# Side-chain replacements in a minibinder for a gastropod ferroxidase

Target, a ferroxidase from Gastropoda, or possibly one domain of it: MELHTASKKQLTPSPQSVISAEEYENLVADTLVSLAECFEDLPEKINCSKDYDVTYHDGVLTISLGGSLGTYVINKQSPNRQIWLSSPKSGPKRYDYEDGRWIYHRGREGLHSLLEKELSEILQTPINLSSCFCYS

Starting minibinder, 79 residues: MKLKFKDKDGKEYEIEAEFDPDEEESIATPKPIEGAEVVVRFFKPADLDEEDVWFVQILLIKDGKVSINNKLMREEELQ

A model of the two together, with the target as the first chain:
């Protein structure tokens, strides 16, 4: 077994967001599944690239926008009880669960807000994720 | 710089990725390798007090499946 962190493991970085491992797994799964469903349905509502592709497997959601637009990767990170994002537009971000939403570890913006903002700009149409689990 | 890692079957890979020590969170997108898209994430660990250590995560994306490799590396190894 590899230990990739220092000799001590630390709990979550926020005392206000301490959740059990079981609670985290349920919350993150529901969040990623609802996002996957929303993005899988997106081509029925807007004109997407023929190469647009969404996959969700083993806690990893990928949203390939097609062409040179890049790929979003959103995955669970169970050791940290976080969601991790790779955005082709804004780079990597780590999100903590806080009061019903996933909040950027180094700021105050939520995961869904960032996705709506960036994808609305990239796809040149309003993207609404309000039906997704843990939306805020 | 060059990053070496192994998959679950012990196969070794070497990729070229750009690293910026002035960005506490950054991403590199090297050329695909053996048909897999590659994404590298660089993070300063928030829960560690060591200034010269980075968490490096390498994602291989192929056929809708993602393989994740995690490394803890000193900054001198990344330059």
């Amino acid at each position: 077994m590899e230990l990739h962190t220092a000799s001590k493991k630390q709990l979550t970085p926020s005392p206000q967001s301490v959740i059990s491992a079981e609670e985290y797994e349920n919350l993150v799964a529901d969040t990623l599944v609802s996002l996957a469903e929303c993005f899988e349905d997106l081509p029925e509502k807007i004109n997407c690239s023929k190469d647009y592709d969404v996959t969700y497997h083993d806690g990893v959601l990928t949203i390939s926008l097609g062409g040179s637009l890049g790929t979003y990767v959103i995955n669970k990170q169970s050791p940290n009880r976080q969601i991790w994002l790779s955005s082709p537009k804004s780079g990597p971000k780590r999100y903590d669960y806080e009061d019903g939403r996933w909040i950027y570890h180094r700021g105050r913006e939520g995961l869904h807000s960032l996705l709506e903002k960036e994808l609305s700009e990239i796809l040149q149409t309003p993207i609404n994720l309000s039906s997704c689990f843990c939306y805020s | 710089m060059k990053l070496k890692f192994k998959d679950k079957d012990g196969k070794e890979y070497e990729i070229e990725a750009e690293f910026d020590p002035d960005e506490e969170e950054s991403i590199a997108t090297p050329k695909p390798i053996e048909g897999a898209e590659v994404v590298v994430r660089f993070f300063k660990p928030a829960d560690l007090d060591e200034e010269d250590v980075w968490f490096v995560q390498i994602l291989l994306i192929k056929d809708g499946k993602v393989s994740i490799n995690n490394k803890l590396m000193r900054e001198e190894e990344l330059q």

The site lies across the target's β-strands and adjoining loops. It mixes nonpolar residues (V60, V73, W84, P92) with polar ones (T71, N75, S86) and basic ones (R94, R106), and the binder faces it mainly with strands of its own.

All complexes here are computer models, so every binding outcome is a prediction, not a measurement. Each round alters the incumbent, meaning the best design so far, and is judged against it.

## Round 1: E37A

Q: Is the E37A variant predicted to bind less well than the incumbent?

A: Yes, less well. Binder E37, in strand 4, hydrogen-bonds to target T71. Alanine has no side-chain group to make that bond, and the variant cannot be placed reliably on the target. This polar link probably helps position the strand, and E37 stays.

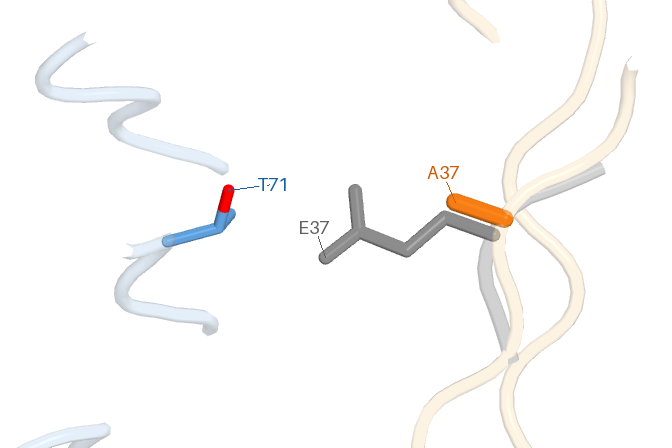
E37A beside target T71, with the old side chain gray, the new one orange and target residues blue, as in all close-ups. Dashes in these pictures mark polar contacts in a single prediction; the text follows the consensus of the predictions, so the two can differ.

## Round 2: R41N/K71R

Q: How would you characterise the impact of R41N/K71R on the bound state?

A: The modelled bound state is greatly stabilised. Binder R41, in strand 4, lies against target W84 and hydrogen-bonds to N75, S86 and the V73 backbone. The shorter, neutral asparagine keeps the S86 bond and rests on target P92. Binder I61 gains contact with target T71, while binder I27 and Q57 leave target S86 and W84.

Binder position 71, in strand 6, makes no lasting contact with either side chain. A better fit at 41 is therefore the likelier cause, though it is not tested alone. Both replacements enter the incumbent.

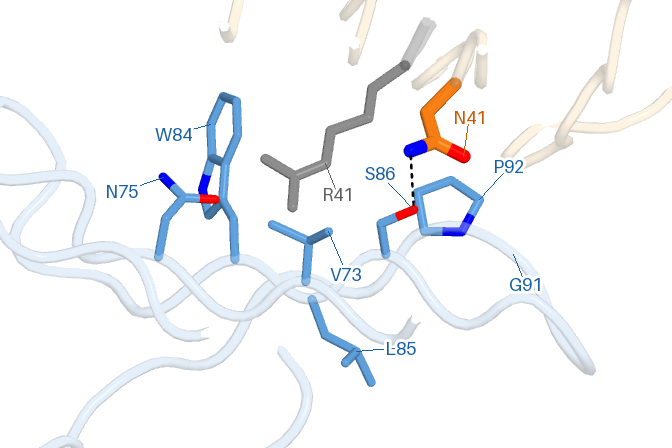
R41N among target V73, N75, W84, L85, S86, G91 and P92.

## Round 3: A46E/E51P

Q: Is A46E/E51P a predicted upgrade over the incumbent for binding?

A: Yes, it's an upgrade. Binder A46, in a loop, only grazes target R106. Glutamate reaches further, hydrogen-bonding to target N80, Q82 and H105 and lying against the histidine. Binder position 51 stays clear of the target, although proline may stiffen its loop. Either change could contribute, and both are carried forward.

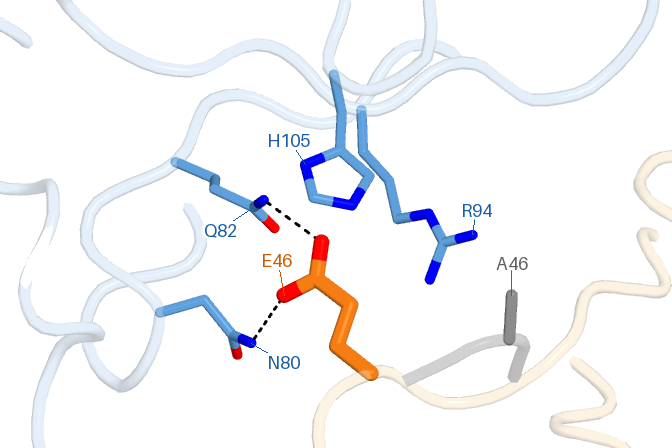
A46E near target N80, Q82, R94 and H105, with the old binder laid onto the new pose.

## Round 4: S26R/E37R

Q: Is the S26R/E37R variant expected to bind less well than the incumbent?

A: Yes, far less well. Binder position 26, in strand 3, just brushes target P92 before and after. Binder R37 still hydrogen-bonds to target T71 but lacks the glutamate's bond to its backbone. Binder E25 also loses its salt bridge to target R94 and its packing against Y104 and R106. Added positive charge may suit this basic surface poorly. Neither arginine is kept.

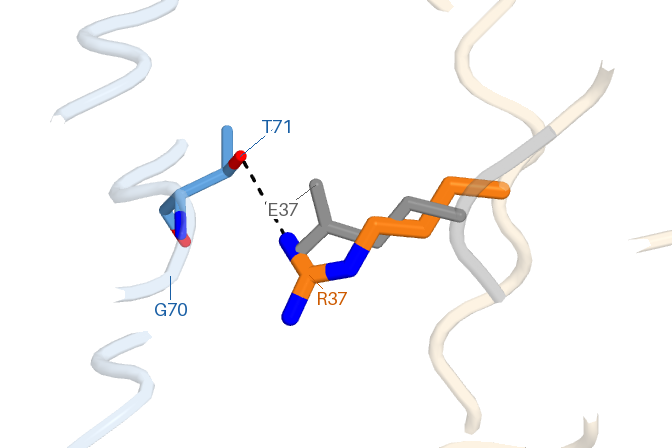
E37R beside target G70 and T71.

## Round 5: N41R/E46P

Q: What is the impact of N41R/E46P on the bound state?

A: The predicted bound state is greatly destabilised, and no dependable arrangement emerges. Binder position 41 regains the long, charged side chain in place of the asparagine that meets target S86 and P92. Proline at binder 46 cannot reproduce the hydrogen bonds to target N80, Q82 and H105. Either could be responsible, and both are discarded.

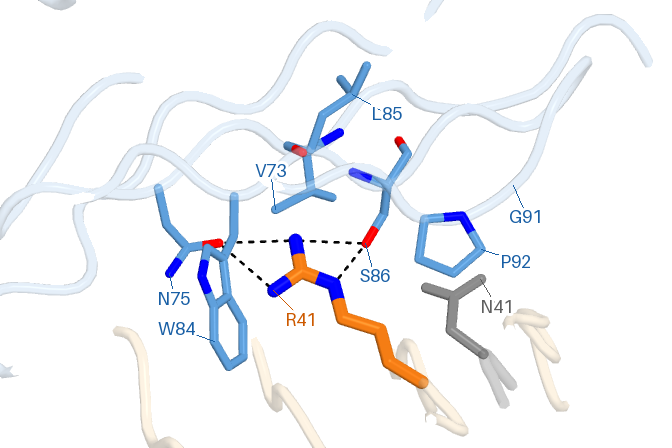
N41R among target V73, N75, W84, L85, S86, G91 and P92.

## Round 6: K44A/N70E

Q: Does K44A/N70E count as an upgrade for predicted binding?

A: No, it's a sideways move. The backbone hydrogen bond from binder loop residue 44 to target R94 lapses, while binder 70, in strand 6, gains a new bond to target Q77. Binder E46 trades its bonds to target N80 and Q82 for a salt bridge with R94, and binder E25 stops resting on target R106. Gains and losses seem to cancel, so the incumbent stands.

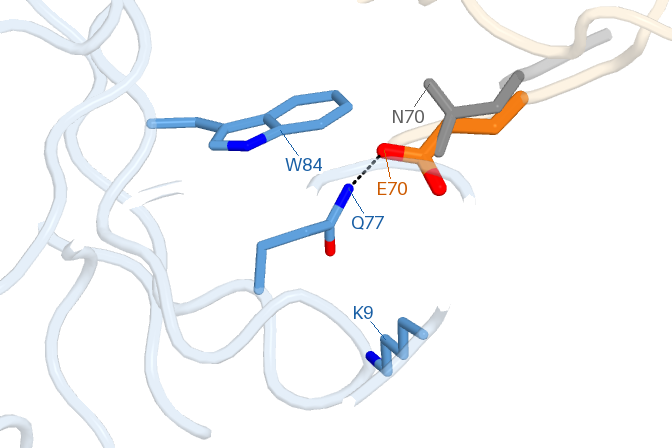
N70E near target K9, Q77 and W84.

## Round 7: K44P

Q: Is the K44P variant predicted to bind less well than the incumbent?

A: Yes, far less well. Binder P44 only skims target R94, without the backbone hydrogen bond. The binder moves, and its E25 loses packing against target Y104 and the salt bridge to R106, while its E46 lets go of target N80. The alanine variant lacks the R94 bond too at no net cost, so proline's ring probably does the damage by constraining the loop. K44 stays.

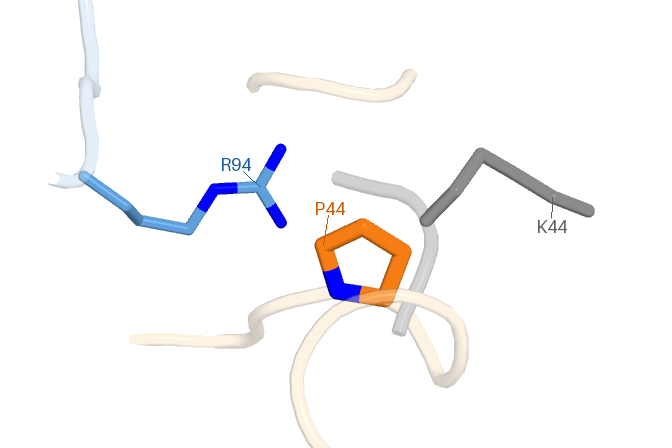
K44P beside target R94.

## Round 8: F55M

Q: How would you describe the effect of F55M on the bound state?

A: The computed bound state is stabilised. Binder F55, in strand 5, rests against target W84, whereas methionine makes no persistent contact. Elsewhere, binder E25 gains a salt bridge to target K93. Replacing a rigid ring with a flexible chain may let the binder settle better, though the local contacts do not explain the gain. M55 joins the incumbent.

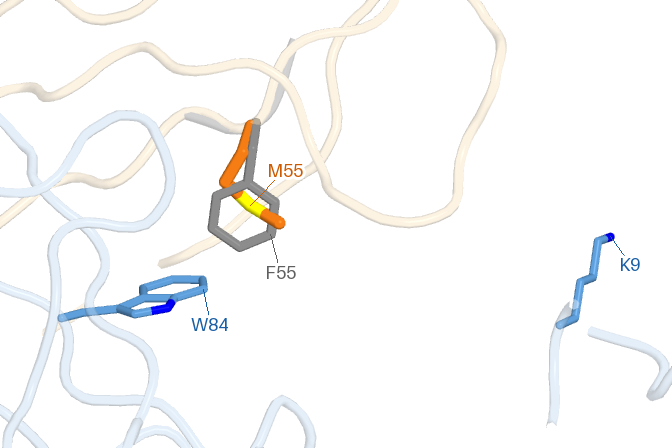
F55M near target K9 and W84.

## Round 9: I15V/V39I

Q: Is I15V/V39I an upgrade over the incumbent for predicted binding?

A: No, the two are about level. Binder position 15, in strand 2, stays off the target. Binder V39, in strand 4, grazes target S86, and the larger isoleucine grazes T71 as well. Binder E37 loses its bond to the target T71 backbone without evident cost. Neither replacement is adopted.

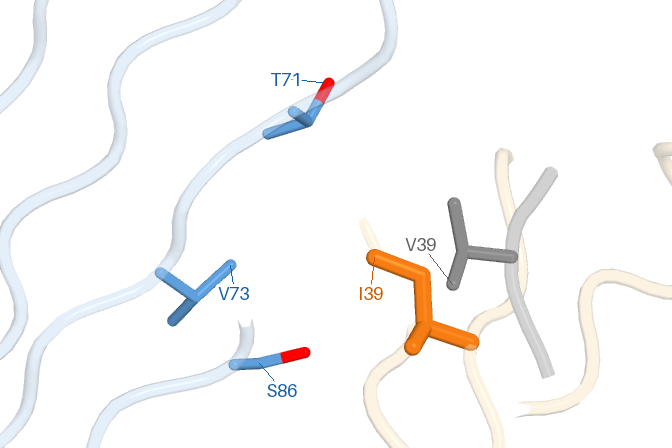
V39I near target T71, V73 and S86.

## Round 10: E24M/N41Q

Q: Is the E24M/N41Q variant expected to bind less well than the incumbent?

A: Yes, far less well, and its placement is uncertain. Binder E24, in a loop, lies along target R106 and forms a salt bridge that neutral methionine cannot make. Glutamine keeps the amide of binder N41 but adds a carbon, which may spoil the fit at target S86 and P92. The effects cannot be separated, and both replacements are dropped.

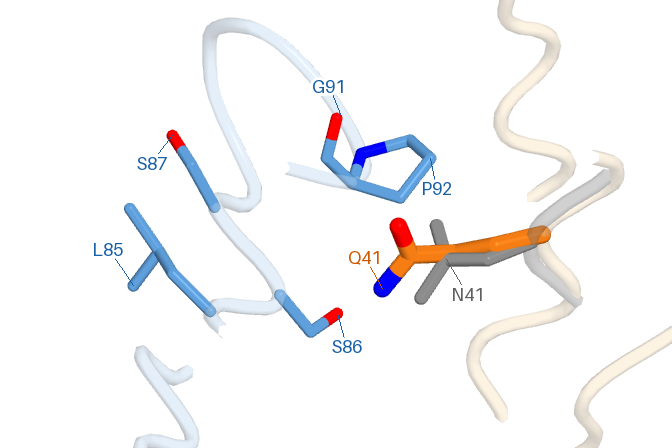
N41Q near target L85, S86, S87, G91 and P92, with the variant laid onto the earlier design's pose.

## Round 11: F42Y/K44H

Q: How would you characterise the impact of F42Y/K44H on the bound state?

A: The modelled bound state is essentially unaltered. Binder position 42, in strand 4, has only glancing contact with target P92, with or without the hydroxyl. Binder H44 preserves the hydrogen bond to target R94, which uses the backbone and so needs no lysine. The incumbent is retained.

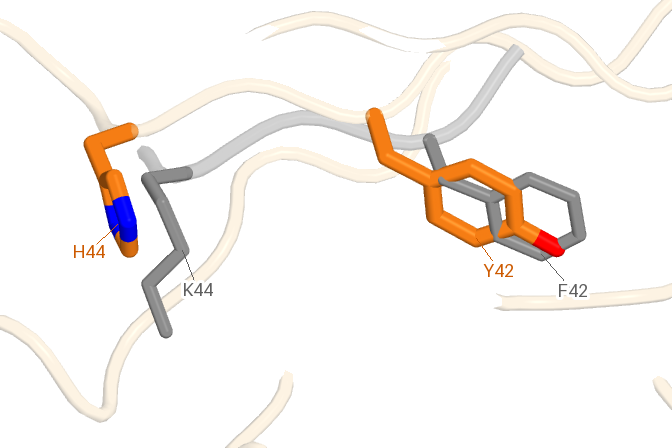
K44H and F42Y, with no target residue close enough to be drawn.

## Round 12: L59I

Q: Is L59I a predicted upgrade for binding?

A: No, it's a sideways move. At binder position 59, in strand 5, both isomers sit against target V73, suggesting that either aliphatic shape suits it. The backbone hydrogen bond from binder G64 to target T55 disappears with no clear penalty. L59 stays.

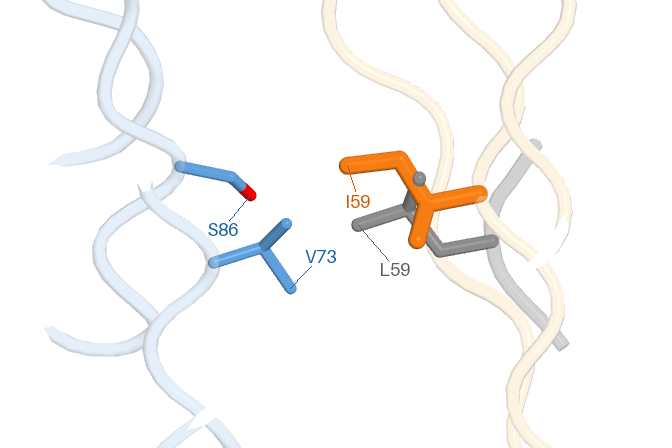
L59I beside target V73 and S86.

## Round 13: F42M/F43Q

Q: Is the F42M/F43Q variant predicted to bind less well than the incumbent?

A: Yes, far less well. Binder F43, in strand 4, nestles against target W84, P92 and R94. Glutamine retains only the R94 contact and adds a hydrogen bond to target Q82, while binder M42 remains peripheral.

The binder slides, bringing its M55 and Q57 onto target W84, but its E37 detaches from target T71 and its E24 stops lying along target R106. Losing the ring at 43 is the likely cause, although it is not isolated. Neither change is kept.

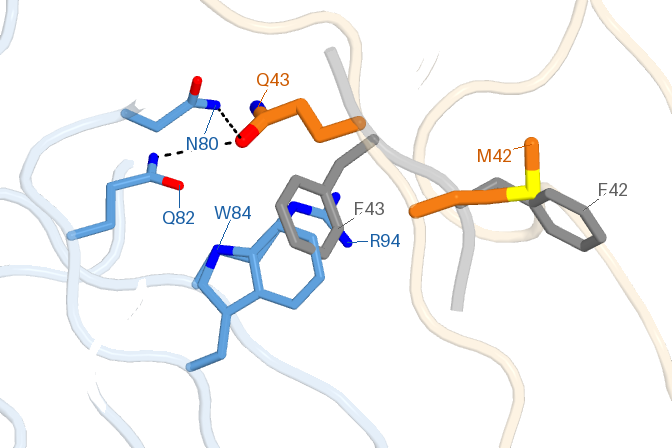
F43Q and F42M near target N80, Q82, W84 and R94, with the old binder laid onto the new pose.

## Round 14: V39I

Q: What does V39I alone do to the bound state?

A: The predicted bound state is about as stable as before. Binder I39 extends valine's light contact with target S86 to T71 and V73, and binder E37 again loses its bond to the target T71 backbone. The extra methyl group appears to fit without adding much, so V39 remains.

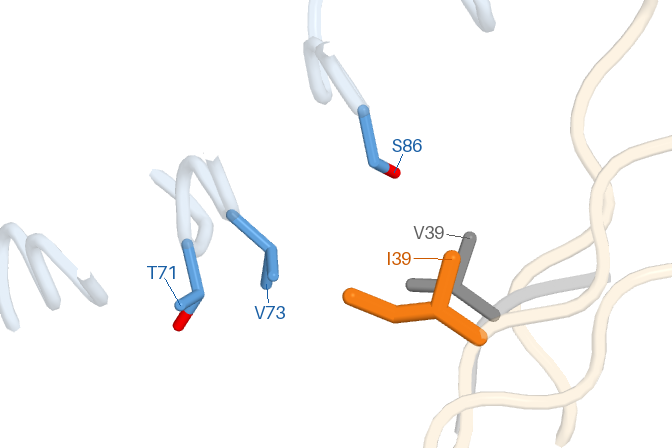
V39I beside target T71, V73 and S86.

## Round 15: M55E

Q: Is M55E an upgrade over the incumbent for predicted binding?

A: No, it's a downgrade. Unlike methionine, binder E55 lies against target W84. Binder Q57 gains contacts with target N75 and W84, and binder N70 with target Q77. However, binder E25 loses the target K93 salt bridge and R106 packing, and binder E37 loses its bond to the target T71 backbone.

Both phenylalanine and glutamate touch target W84 and fare worse than methionine, so engaging it from here may compromise the fit elsewhere. M55 stays.

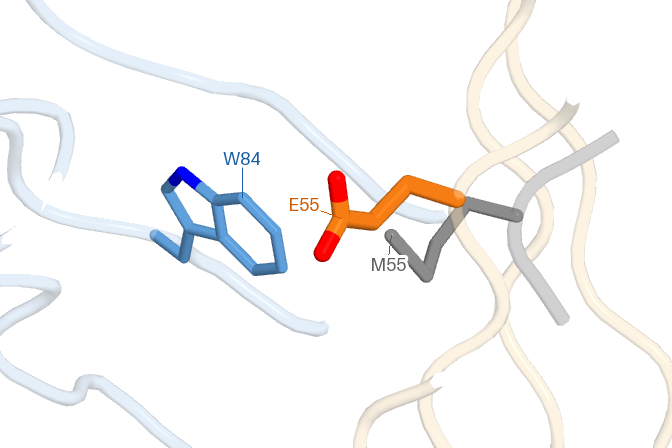
M55E beside target W84.

## Round 16: E25R/E37L

Q: Is the E25R/E37L variant expected to bind less well than the incumbent?

A: Yes, far less well. Binder E25, in strand 3, forms salt bridges with target K93, R94 and R106 and hydrogen-bonds to Y104. Arginine, probably repelled by that cluster, merely brushes target G91 and P92. Binder L37 cannot hydrogen-bond to target T71 and leans on T62 instead. The binder adopts a different arrangement, and both replacements are rejected.

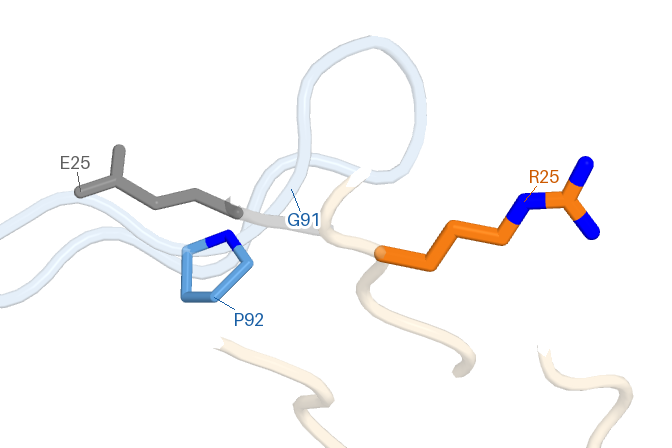
E25R near target G91 and P92, with the old binder laid onto the new pose.

## Round 17: T29I

Q: How would you characterise the impact of T29I on the bound state?

A: The computed bound state is essentially unaltered. Binder T29, in a loop, has no regular partner on the target, and isoleucine just reaches target P88. So light a nonpolar contact probably buries too little surface to matter. T29 stays.

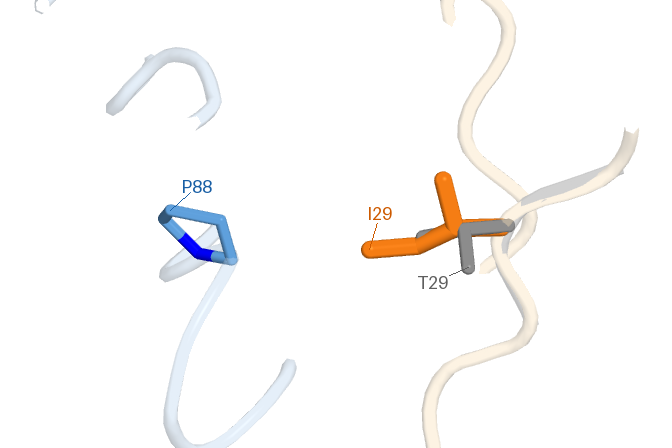
T29I near target P88.

## Round 18: E25Y/G64T

Q: Is E25Y/G64T a predicted upgrade over the incumbent?

A: No, it's a large downgrade. Binder Y25 lies over target S90, G91 and P92 and hydrogen-bonds to the S90 backbone, but cannot form salt bridges. In a binder loop, T64 swaps glycine's backbone bond to target T55 for packing.

As the binder repositions, its E46 leaves target N80 and H105 for R94, and its E37 loses the target T71 backbone bond. The missing charge at 25 is a plausible cause, though threonine may also strain the loop. Neither is retained.

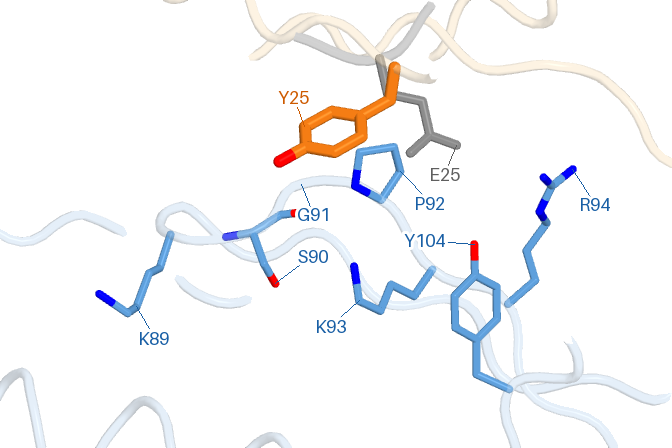
E25Y among target K89, S90, G91, P92, K93, R94 and Y104.

## Round 19: F43A/V66W

Q: Is the F43A/V66W variant predicted to bind less well than the incumbent?

A: Yes, far less well, with no trustworthy placement. Alanine removes the ring of binder F43 from target W84, P92 and R94. Binder V66, in strand 6, rests on target V60, where tryptophan may be too bulky. A gap, crowding or both could explain the result, and neither replacement is kept.

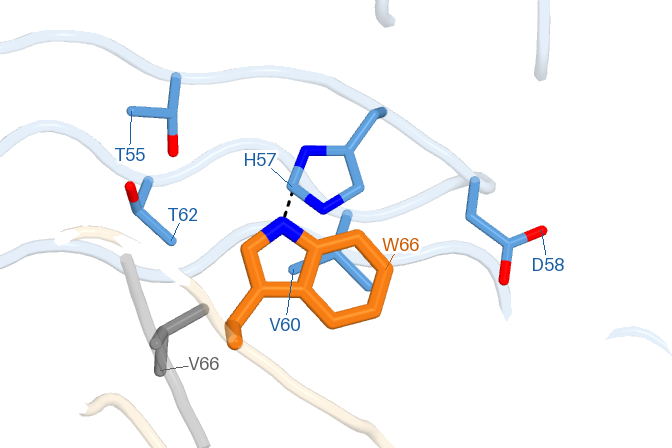
V66W near target T55, H57, D58, V60 and T62.

## The final design: R41N/A46E/E51P/F55M/K71R

The best design overall comes from round 8. It is predicted to bind far better than the start, and its interface is modelled with confidence.

Final sequence: MKLKFKDKDGKEYEIEAEFDPDEEESIATPKPIEGAEVVVNFFKPEDLDEPDVWMVQILLIKDGKVSINNRLMREEELQ

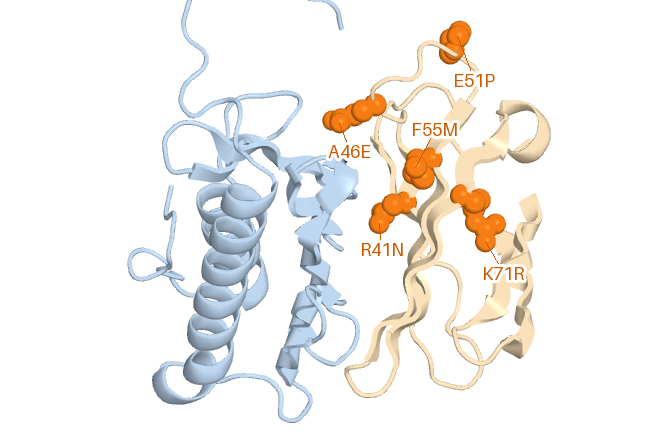
The final complex, with the target pale blue, the binder pale orange and side chains that differ from the start as orange spheres.

## What this target wants from a binder

The predictions favor acidic side chains at binder 24 and 25, facing the target's basic patch of K93, R94 and R106. They also favor glutamate at binder 37 for target T71, a short amide at binder 41 for target S86 and P92, and glutamate at binder 46 for target N80, Q82 and H105.

For packing, they favor an aromatic ring at binder 43 against target W84, P92 and R94, leucine or isoleucine at binder 59 against target V73, and a compact valine at binder 66 against target V60. Methionine is preferred at binder 55, despite making no lasting contact. Most of these preferences are inferred from paired replacements, and only positions 37, 55 and 59 among them are tested singly.

The models argue against proline at binder 44, alanine at 37 and glutamate at 55. Less directly, they discourage positive charge near the basic patch, a longer side chain at 41 and loss of the ring at 43. Glancing contacts from binder 29, 39 or 42 bring no predicted gain.